# A helical minibinder against a Bacillaceae HPr-like protein

How do you hold on to a protein surface that mixes greasy side chains with charged ones? Nonpolar groups gain from being hidden from water, provided their shapes fit together. Charged and polar groups give up water reluctantly and need a suitable partner in return. A binder has to settle both accounts at once.

Our target is the phosphotransferase system HPr-like phosphotransfer protein from Bacillaceae, possibly just one domain of it. The site is mostly helical, with methionine, leucine, isoleucine and alanine lying near arginine, histidine and glutamate.

Here is the target sequence: MKKHMTFTLRNRISAATLMALSHRLKEEKRDVTFTLEQTSINADDTLSLISFFLVAPMNSTISLTCDEEDAEQVLYYVTQTILEENRPMANTSA

And here is the starting binder, 86 residues long: SLRRLQFDLKVYIIAFKELIEDLKGMPPSEVSKETRKILRKFARDAKKFLKKNAKAGLDPKLVKELKRAIKELEELLDEADAAANS

The two are predicted to dock like this:
Amino acid sequence: MKKHMTFTLRNRISAATLMALSHRLKEEKRDVTFTLEQTSINADDTLSLISFFLVAPMNSTISLTCDEEDAEQVLYYVTQTILEENRPMANTSA
Amino acid sequence: SLRRLQFDLKVYIIAFKELIEDLKGMPPSEVSKETRKILRKFARDAKKFLKKNAKAGLDPKLVKELKRAIKELEELLDEADAAANS
Repeated sequence: MKKHMTFTLRNRISAATLMALSHRLKEEKRDVTFTLEQTSINADDTLSLISFFLVAPMNSTISLTCDEEDAEQVLYYVTQTILEENRPMANTSA
Repeated sequence: SLRRLQFDLKVYIIAFKELIEDLKGMPPSEVSKETRKILRKFARDAKKFLKKNAKAGLDPKLVKELKRAIKELEELLDEADAAANS
């Protein structure tokens, strides 16, 4: 059975972050699919993952699908990587 | 198809340029071993893409640009490796 989640793209996601996610998912053999409209890519294909997040428009809705048994760990990885960078940039003194 | 391969080539170029800018913006000693390993694999994958598609009719200017970007990224990784060993 598959688990689904969605989020809205609010910020640029760095290539380095996407590579780290892709690498970990591939090493752990977790099957994760990202979808925007009718385009789907597997997250363990690093180039596809980078291109997907490079061309996705700001404020688009991105969906994520994975096997139910992977859902807890996948959510953790995605939360620690993509969702951390997806937070709208706050004006800081930096 | 050639159109898809040309698109993939352009994505590689954009990704490498982003990574080069990121690495130039940080001290070499701050590039973790895991990060260096991931980036070297990405560079190997890009080289395999070029070798696999050498006769596909890709735009030679873009091929040259990607080769240059791969070399530049690998040089930055060499600096990071050296910094990690000091």

Every structure and outcome here is a computed prediction, with no affinity measurement behind it.

The binder begins by presenting two helices. Its first helix lies across the target's Leu47, Ile50, Ser51 and Leu54 and reaches over to Ala15, Ala16 and Met19. Its second helix meets the target around Met19 and His23. A script chooses the mutations, and we compare each mutant with the best design so far, which I'll call the template.

## Charges around the interface

We begin on the binder's first helix, changing glutamate 18 to arginine. The mutant ranks worse than the starting design. In the template, Glu18 forms a salt bridge with the target's Arg12 and a hydrogen bond to the backbone of the target's Ala15. With arginine there, the binder can no longer be placed with confidence, so we have no new contacts to read. The likely trouble is that a positive side chain now faces another positive side chain, and that arginine cannot accept a hydrogen bond as a carboxylate does. We keep Glu18.

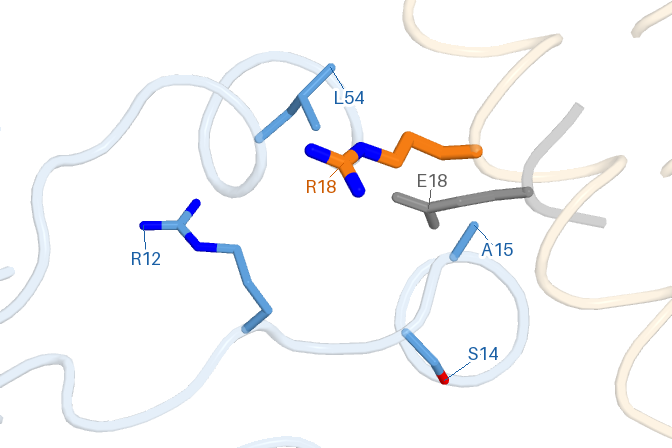
Glutamate 18 to arginine near the target's Arg12, Ser14, Ala15 and Leu54, with the old side chain gray, the new one orange and target residues blue. Each close-up shows one of several predicted models, with close polar atoms joined by dashes; the text counts only contacts that most of the models share.

Now take two mutations together, aspartate 8 to lysine on the first helix and lysine 41 to aspartate on the second. This pair is predicted to boost binding. The binder's residue 8 rests against the target's Leu47 both before and after. The binder's Lys41, however, sits close to the target's Lys26, positive beside positive, whereas Asp41 makes no lasting contact. Relief of that repulsion is a plausible explanation, though we cannot separate the two mutations. Nearby, the binder's Leu19 loses touch with the target's Ala15. The mutant becomes our template, carrying Lys8 and Asp41.

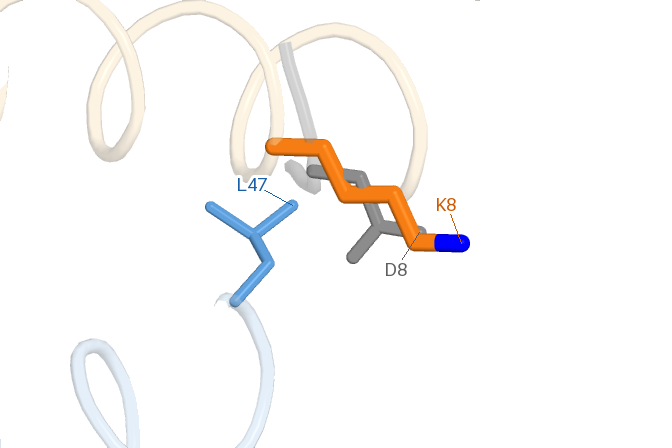
Aspartate 8 to lysine, shown with the target's Leu47.

## The face against Leu47 and Ile50

Change valine 11 to methionine and phenylalanine 42 to leucine, and we get a far poorer predicted binder. In the template, the binder's Val11 nestles against the target's Leu47 and Ser51, while Phe42, on the second helix, spans the target's Met19, Thr46 and Ile50. The mutant has no reliable docked position. Both replacements are hydrophobic, so greasiness alone is apparently insufficient. Methionine is longer than valine and leucine lacks the broad face of a ring, and either difference could spoil the fit.

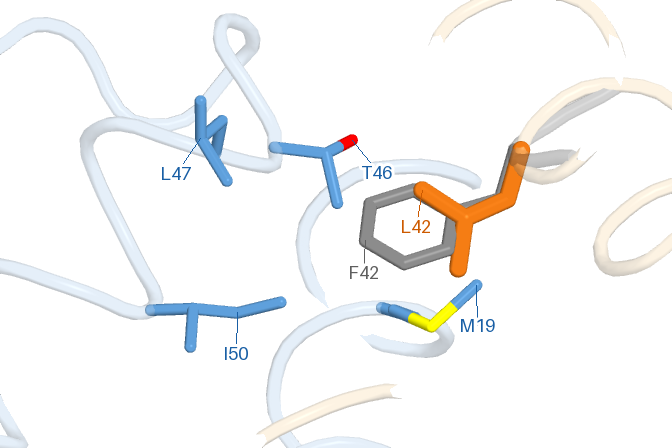
Phenylalanine 42 to leucine, with the mutant laid onto the template's pose beside the target's Met19, Thr46, Leu47 and Ile50.

The next mutant combines valine 11 to tyrosine with tyrosine 12 to alanine, and it scores far below the template. Both of the binder's original residues lean on the target's Leu47. You might imagine that moving a ring along by one residue would preserve that cover, but each step along a helix turns a side chain by about a hundred degrees. Tyr11 may crowd the space valine occupies, while Ala12 may leave Leu47 exposed. With the binding mode now uncertain, we cannot say which matters more.

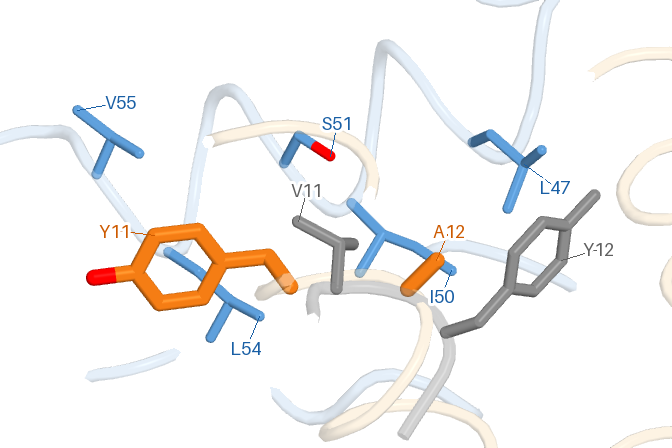
Valine 11 to tyrosine and tyrosine 12 to alanine, with the target's Leu47, Ile50, Ser51, Leu54 and Val55.

What about a single mutation, alanine 15 to histidine? It is predicted to diminish binding sharply. The binder's Ala15 sets its methyl group against the target's Ile50, and with histidine the complex has no dependable arrangement. I infer that the helices approach closely here, leaving little room for a larger side chain, particularly a polar ring. An alanine at an interface need not mark a space waiting to be filled.

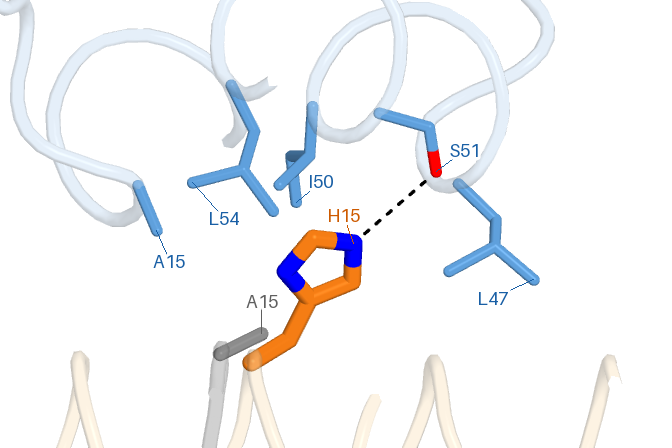
Alanine 15 to histidine among the target's Ala15, Leu47, Ile50, Ser51 and Leu54.

## From Leu54 across to His23

With isoleucine 14 to valine and leucine 19 to tyrosine, the design ranks much worse. The template's Ile14 touches the target's Leu54, and its Leu19 lies against the target's Ala16 and Met19. The mutant does not settle convincingly on the target. Valine shortens the reach toward Leu54, while tyrosine brings a rigid ring and a hydroxyl to a nonpolar patch. Either could be responsible, and neither is carried forward.

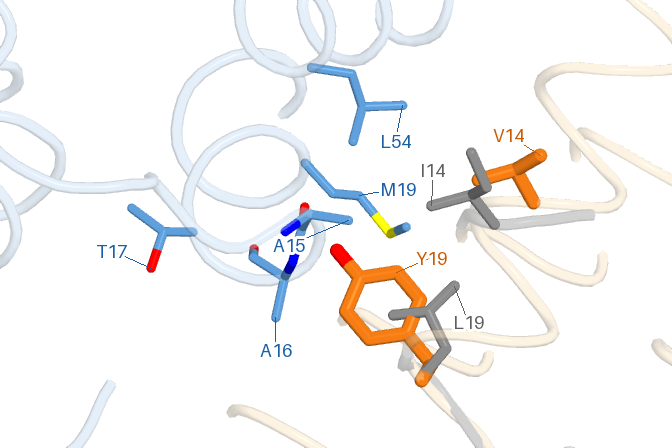
Isoleucine 14 to valine and leucine 19 to tyrosine, beside the target's Ala15, Ala16, Thr17, Met19 and Leu54.

On the second helix, glutamate 34 to arginine gives a poorer predicted binder. The binder's Glu34 hydrogen-bonds to the target's His23 but also lies near the like-charged Glu27. Reversing the charge looks attractive on paper, yet the mutant's placement becomes uncertain. Perhaps the histidine contact outweighs the repulsion, or perhaps the target's neighboring Arg24 makes a positive charge unwelcome. One awkward pair does not describe a residue's whole environment, and Glu34 stays.

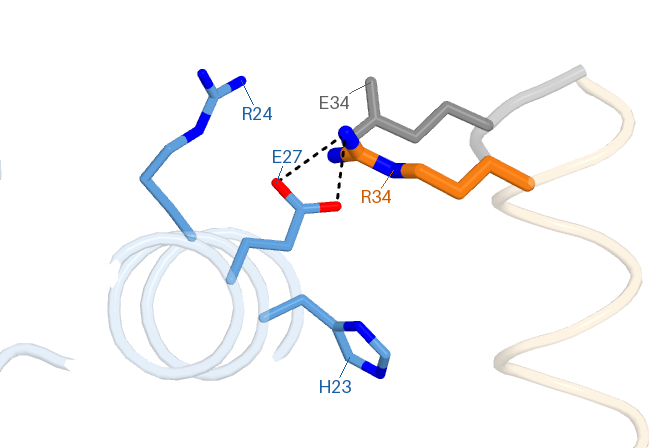
Glutamate 34 to arginine near the target's His23, Arg24 and Glu27.

## Side chains facing Ile50 and Ser51

Valine 11 to threonine, together with alanine 15 to valine, lands far below the template in predicted binding. These look like modest substitutions, but no trustworthy complex emerges. Threonine has nearly the shape of valine, with a hydroxyl replacing a methyl where the binder meets the target's Leu47 and Ser51. Valine at position 15 adds branching against the target's Ile50 and is less comfortable in a helix than alanine. Crowding there would agree with the histidine result, though this pair cannot establish it.

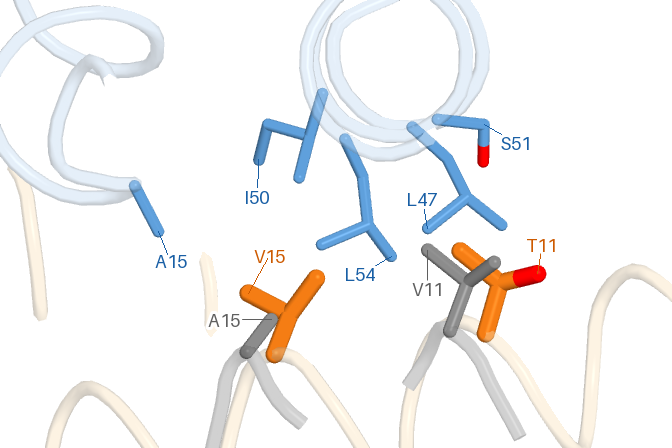
Valine 11 to threonine and alanine 15 to valine, with the target's Ala15, Leu47, Ile50, Ser51 and Leu54.

Phenylalanine 42 to glutamine, made on its own, ranks worse. The template's ring covers the target's Met19, Thr46 and Ile50, linking two stretches of the target's surface. With glutamine, the docking is no longer well defined. An amide offers less nonpolar surface and needs hydrogen-bond partners, so it probably suits this patch less well. Here we do have direct evidence that the predictions are sensitive to position 42.

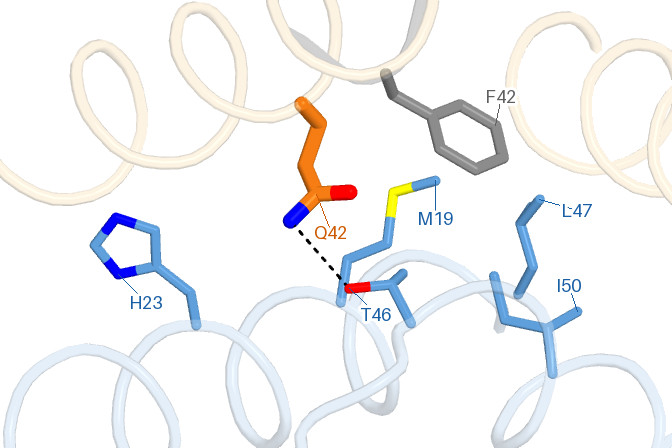
Phenylalanine 42 to glutamine, shown with the target's Met19, His23, Thr46, Leu47 and Ile50.

## Around Ala16 and Met19

Changing threonine 35 to methionine on the second helix yields a better predicted binder. The binder's Thr35 has no persistent contact with the target, whereas the longer Met35 just grazes the target's Ala16. The binder's Glu34 also gains a salt bridge with the target's Arg24. So light a touch on Ala16 seems an incomplete explanation. Methionine favors helices more than threonine does, and it may help position its neighbor. Met35 joins the template.

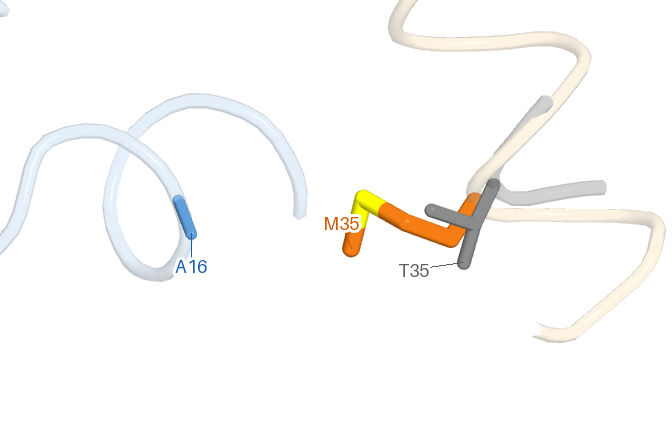
Threonine 35 to methionine beside the target's Ala16.

Next come leucine 19 to asparagine and phenylalanine 42 to tyrosine, which together are predicted to diminish binding greatly. In this template, the binder's Leu19 contacts the target's Ala15, Ala16 and Met19, and Phe42 still covers Met19, Thr46 and Ile50. The mutant lacks a credible bound position. Both mutations introduce polar groups beside the target's Met19, where shedding water may bring no compensation. We cannot blame tyrosine's hydroxyl by itself, since asparagine arrives with it.

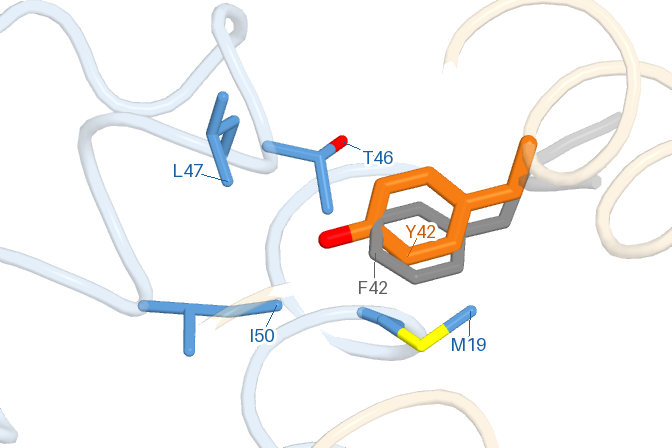
Phenylalanine 42 to tyrosine, with the target's Met19, Thr46, Leu47 and Ile50.

Now change leucine 39 to phenylalanine, again on the second helix. This mutant scores far above the template. The binder's Leu39 contacts the target's Met19, and Phe39 keeps that contact while extending to the target's Ala16. The ring appears to find room for its extra bulk and to cover more nonpolar surface. Methionine's flexible, polarizable side chain is also a good partner for an aromatic face. Because this is a lone mutation, it earns the credit, and we carry Phe39 forward.

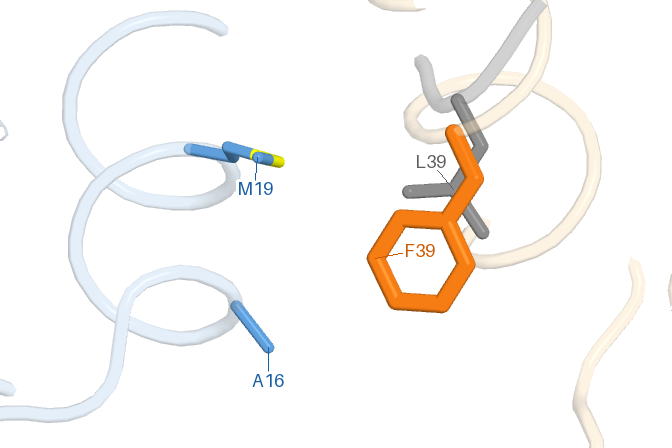
Leucine 39 to phenylalanine against the target's Ala16 and Met19.

## Leu47 and the binder's third helix

Lysine 8 to asparagine, paired with leucine 73 to phenylalanine, ranks better. The binder's Asn8 lies against the target's Leu47, just as Lys8 does. Position 73, on the binder's third helix, has no stable target contact as either residue. These contacts do not explain the gain. An effect on the binder's own packing is possible but unproven, and both mutations enter the template.

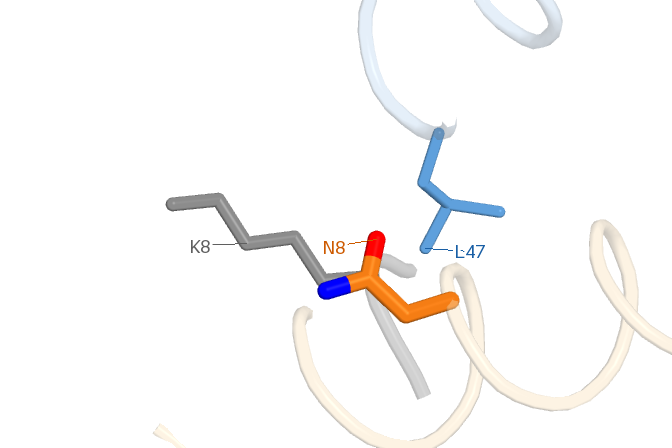
Lysine 8 to asparagine next to the target's Leu47.

## The Met89 loop and the helix bearing Ser51

Phenylalanine 39 to serine scores below this template. By now the binder's Phe39 reaches the target's Met89, in a loop near the end of the chain, as well as Ala16 and Met19. Ser39 only brushes Met19. The small polar side chain presumably leaves uncovered much of the surface that the ring buries.

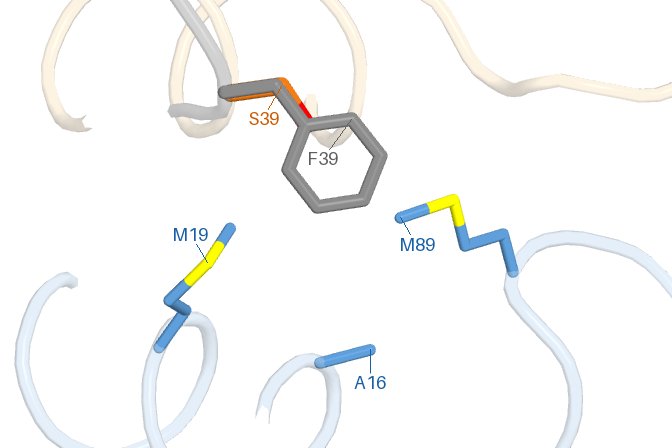
Phenylalanine 39 to serine, with the target's Ala16, Met19 and Met89.

On the first helix, phenylalanine 7 to tyrosine plus valine 11 to glutamate produces a much poorer predicted binder. The template's Phe7 rests on the target's Ser51 and Val55, and its Val11 on Leu47 and Ser51. We again lose any firm picture of the complex. Burying a carboxylate beside leucine should be costly, although the added hydroxyl at position 7 may contribute too.

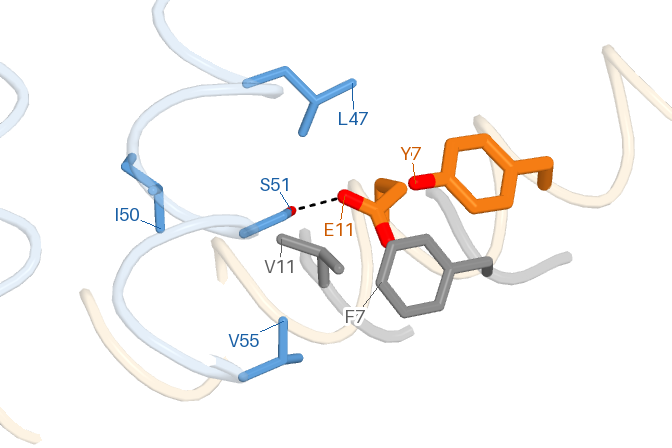
Phenylalanine 7 to tyrosine and valine 11 to glutamate, near the target's Leu47, Ile50, Ser51 and Val55.

Phenylalanine 39 to glutamine ranks far worse than the template. The binder's Gln39 still lies against the target's Met19, but the contacts with Ala16 and Met89 disappear. Serine and glutamine together suggest that this position needs a broad nonpolar surface. The contacts do not tell us why glutamine fares worse than serine, despite touching Met19 more fully.

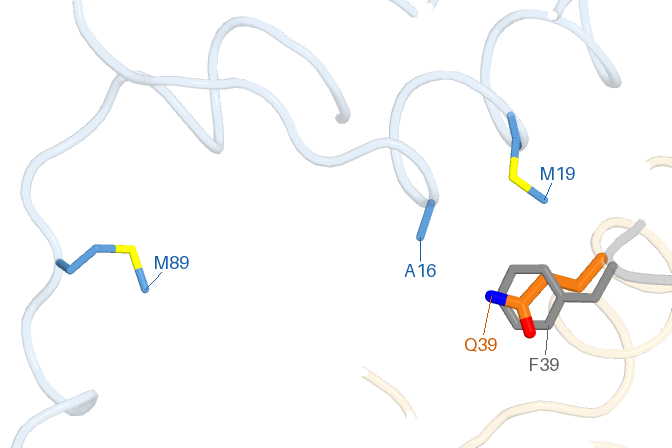
Phenylalanine 39 to glutamine, shown with the target's Ala16, Met19 and Met89.

## What this target asks of a binder

The best design overall carries Asn8, Met35, Phe39, Asp41 and Phe73. It ranks far better than the start, and its interface is predicted with confidence.

Here is its sequence: SLRRLQFNLKVYIIAFKELIEDLKGMPPSEVSKEMRKIFRDFARDAKKFLKKNAKAGLDPKLVKELKRAIKEFEELLDEADAAANS

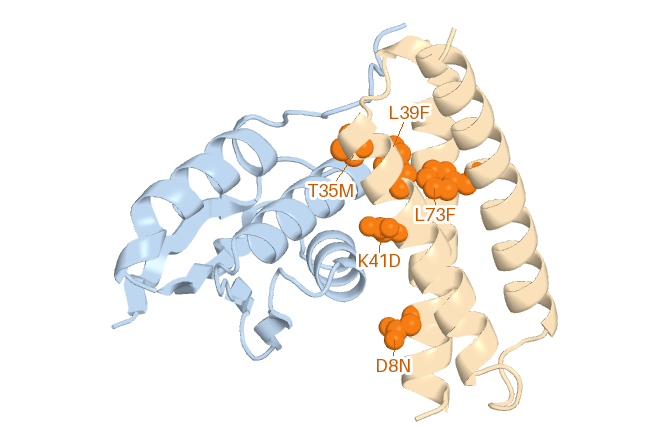
The whole final complex, with the target pale blue, the binder pale orange and side chains that differ from the start as orange spheres.

The predictions favor a nonpolar center built around the target's Met19 and Ile50. On the binder's second helix, that means phenylalanine at 39, reaching Ala16, Met19 and Met89, and phenylalanine at 42, spanning Met19, Thr46, Leu47 and Ile50. The binder's Ile38 adds cover on Met19 and His23, while its Asp22, Leu23 and Met26 gather around Met89.

On the binder's first helix, the predictions favor a tiny side chain at 15 and a compact hydrophobic one at 11, supported by Phe7, Tyr12, Ile14 and Leu19. Of these, only Ala15 is tested alone, so the rest of that advice is less certain. Position 8 accommodates several polar residues.

At the rim, glutamate is preferred to arginine at binder positions 18 and 34, even though neither retains its salt bridge in the final model. Methionine is favored over threonine at 35, although it keeps no steady contact there. The things to avoid, by these predictions, are bulk at 15, polar replacements for the rings at 39 and 42, and possibly a positive charge at 41 beside the target's Lys26.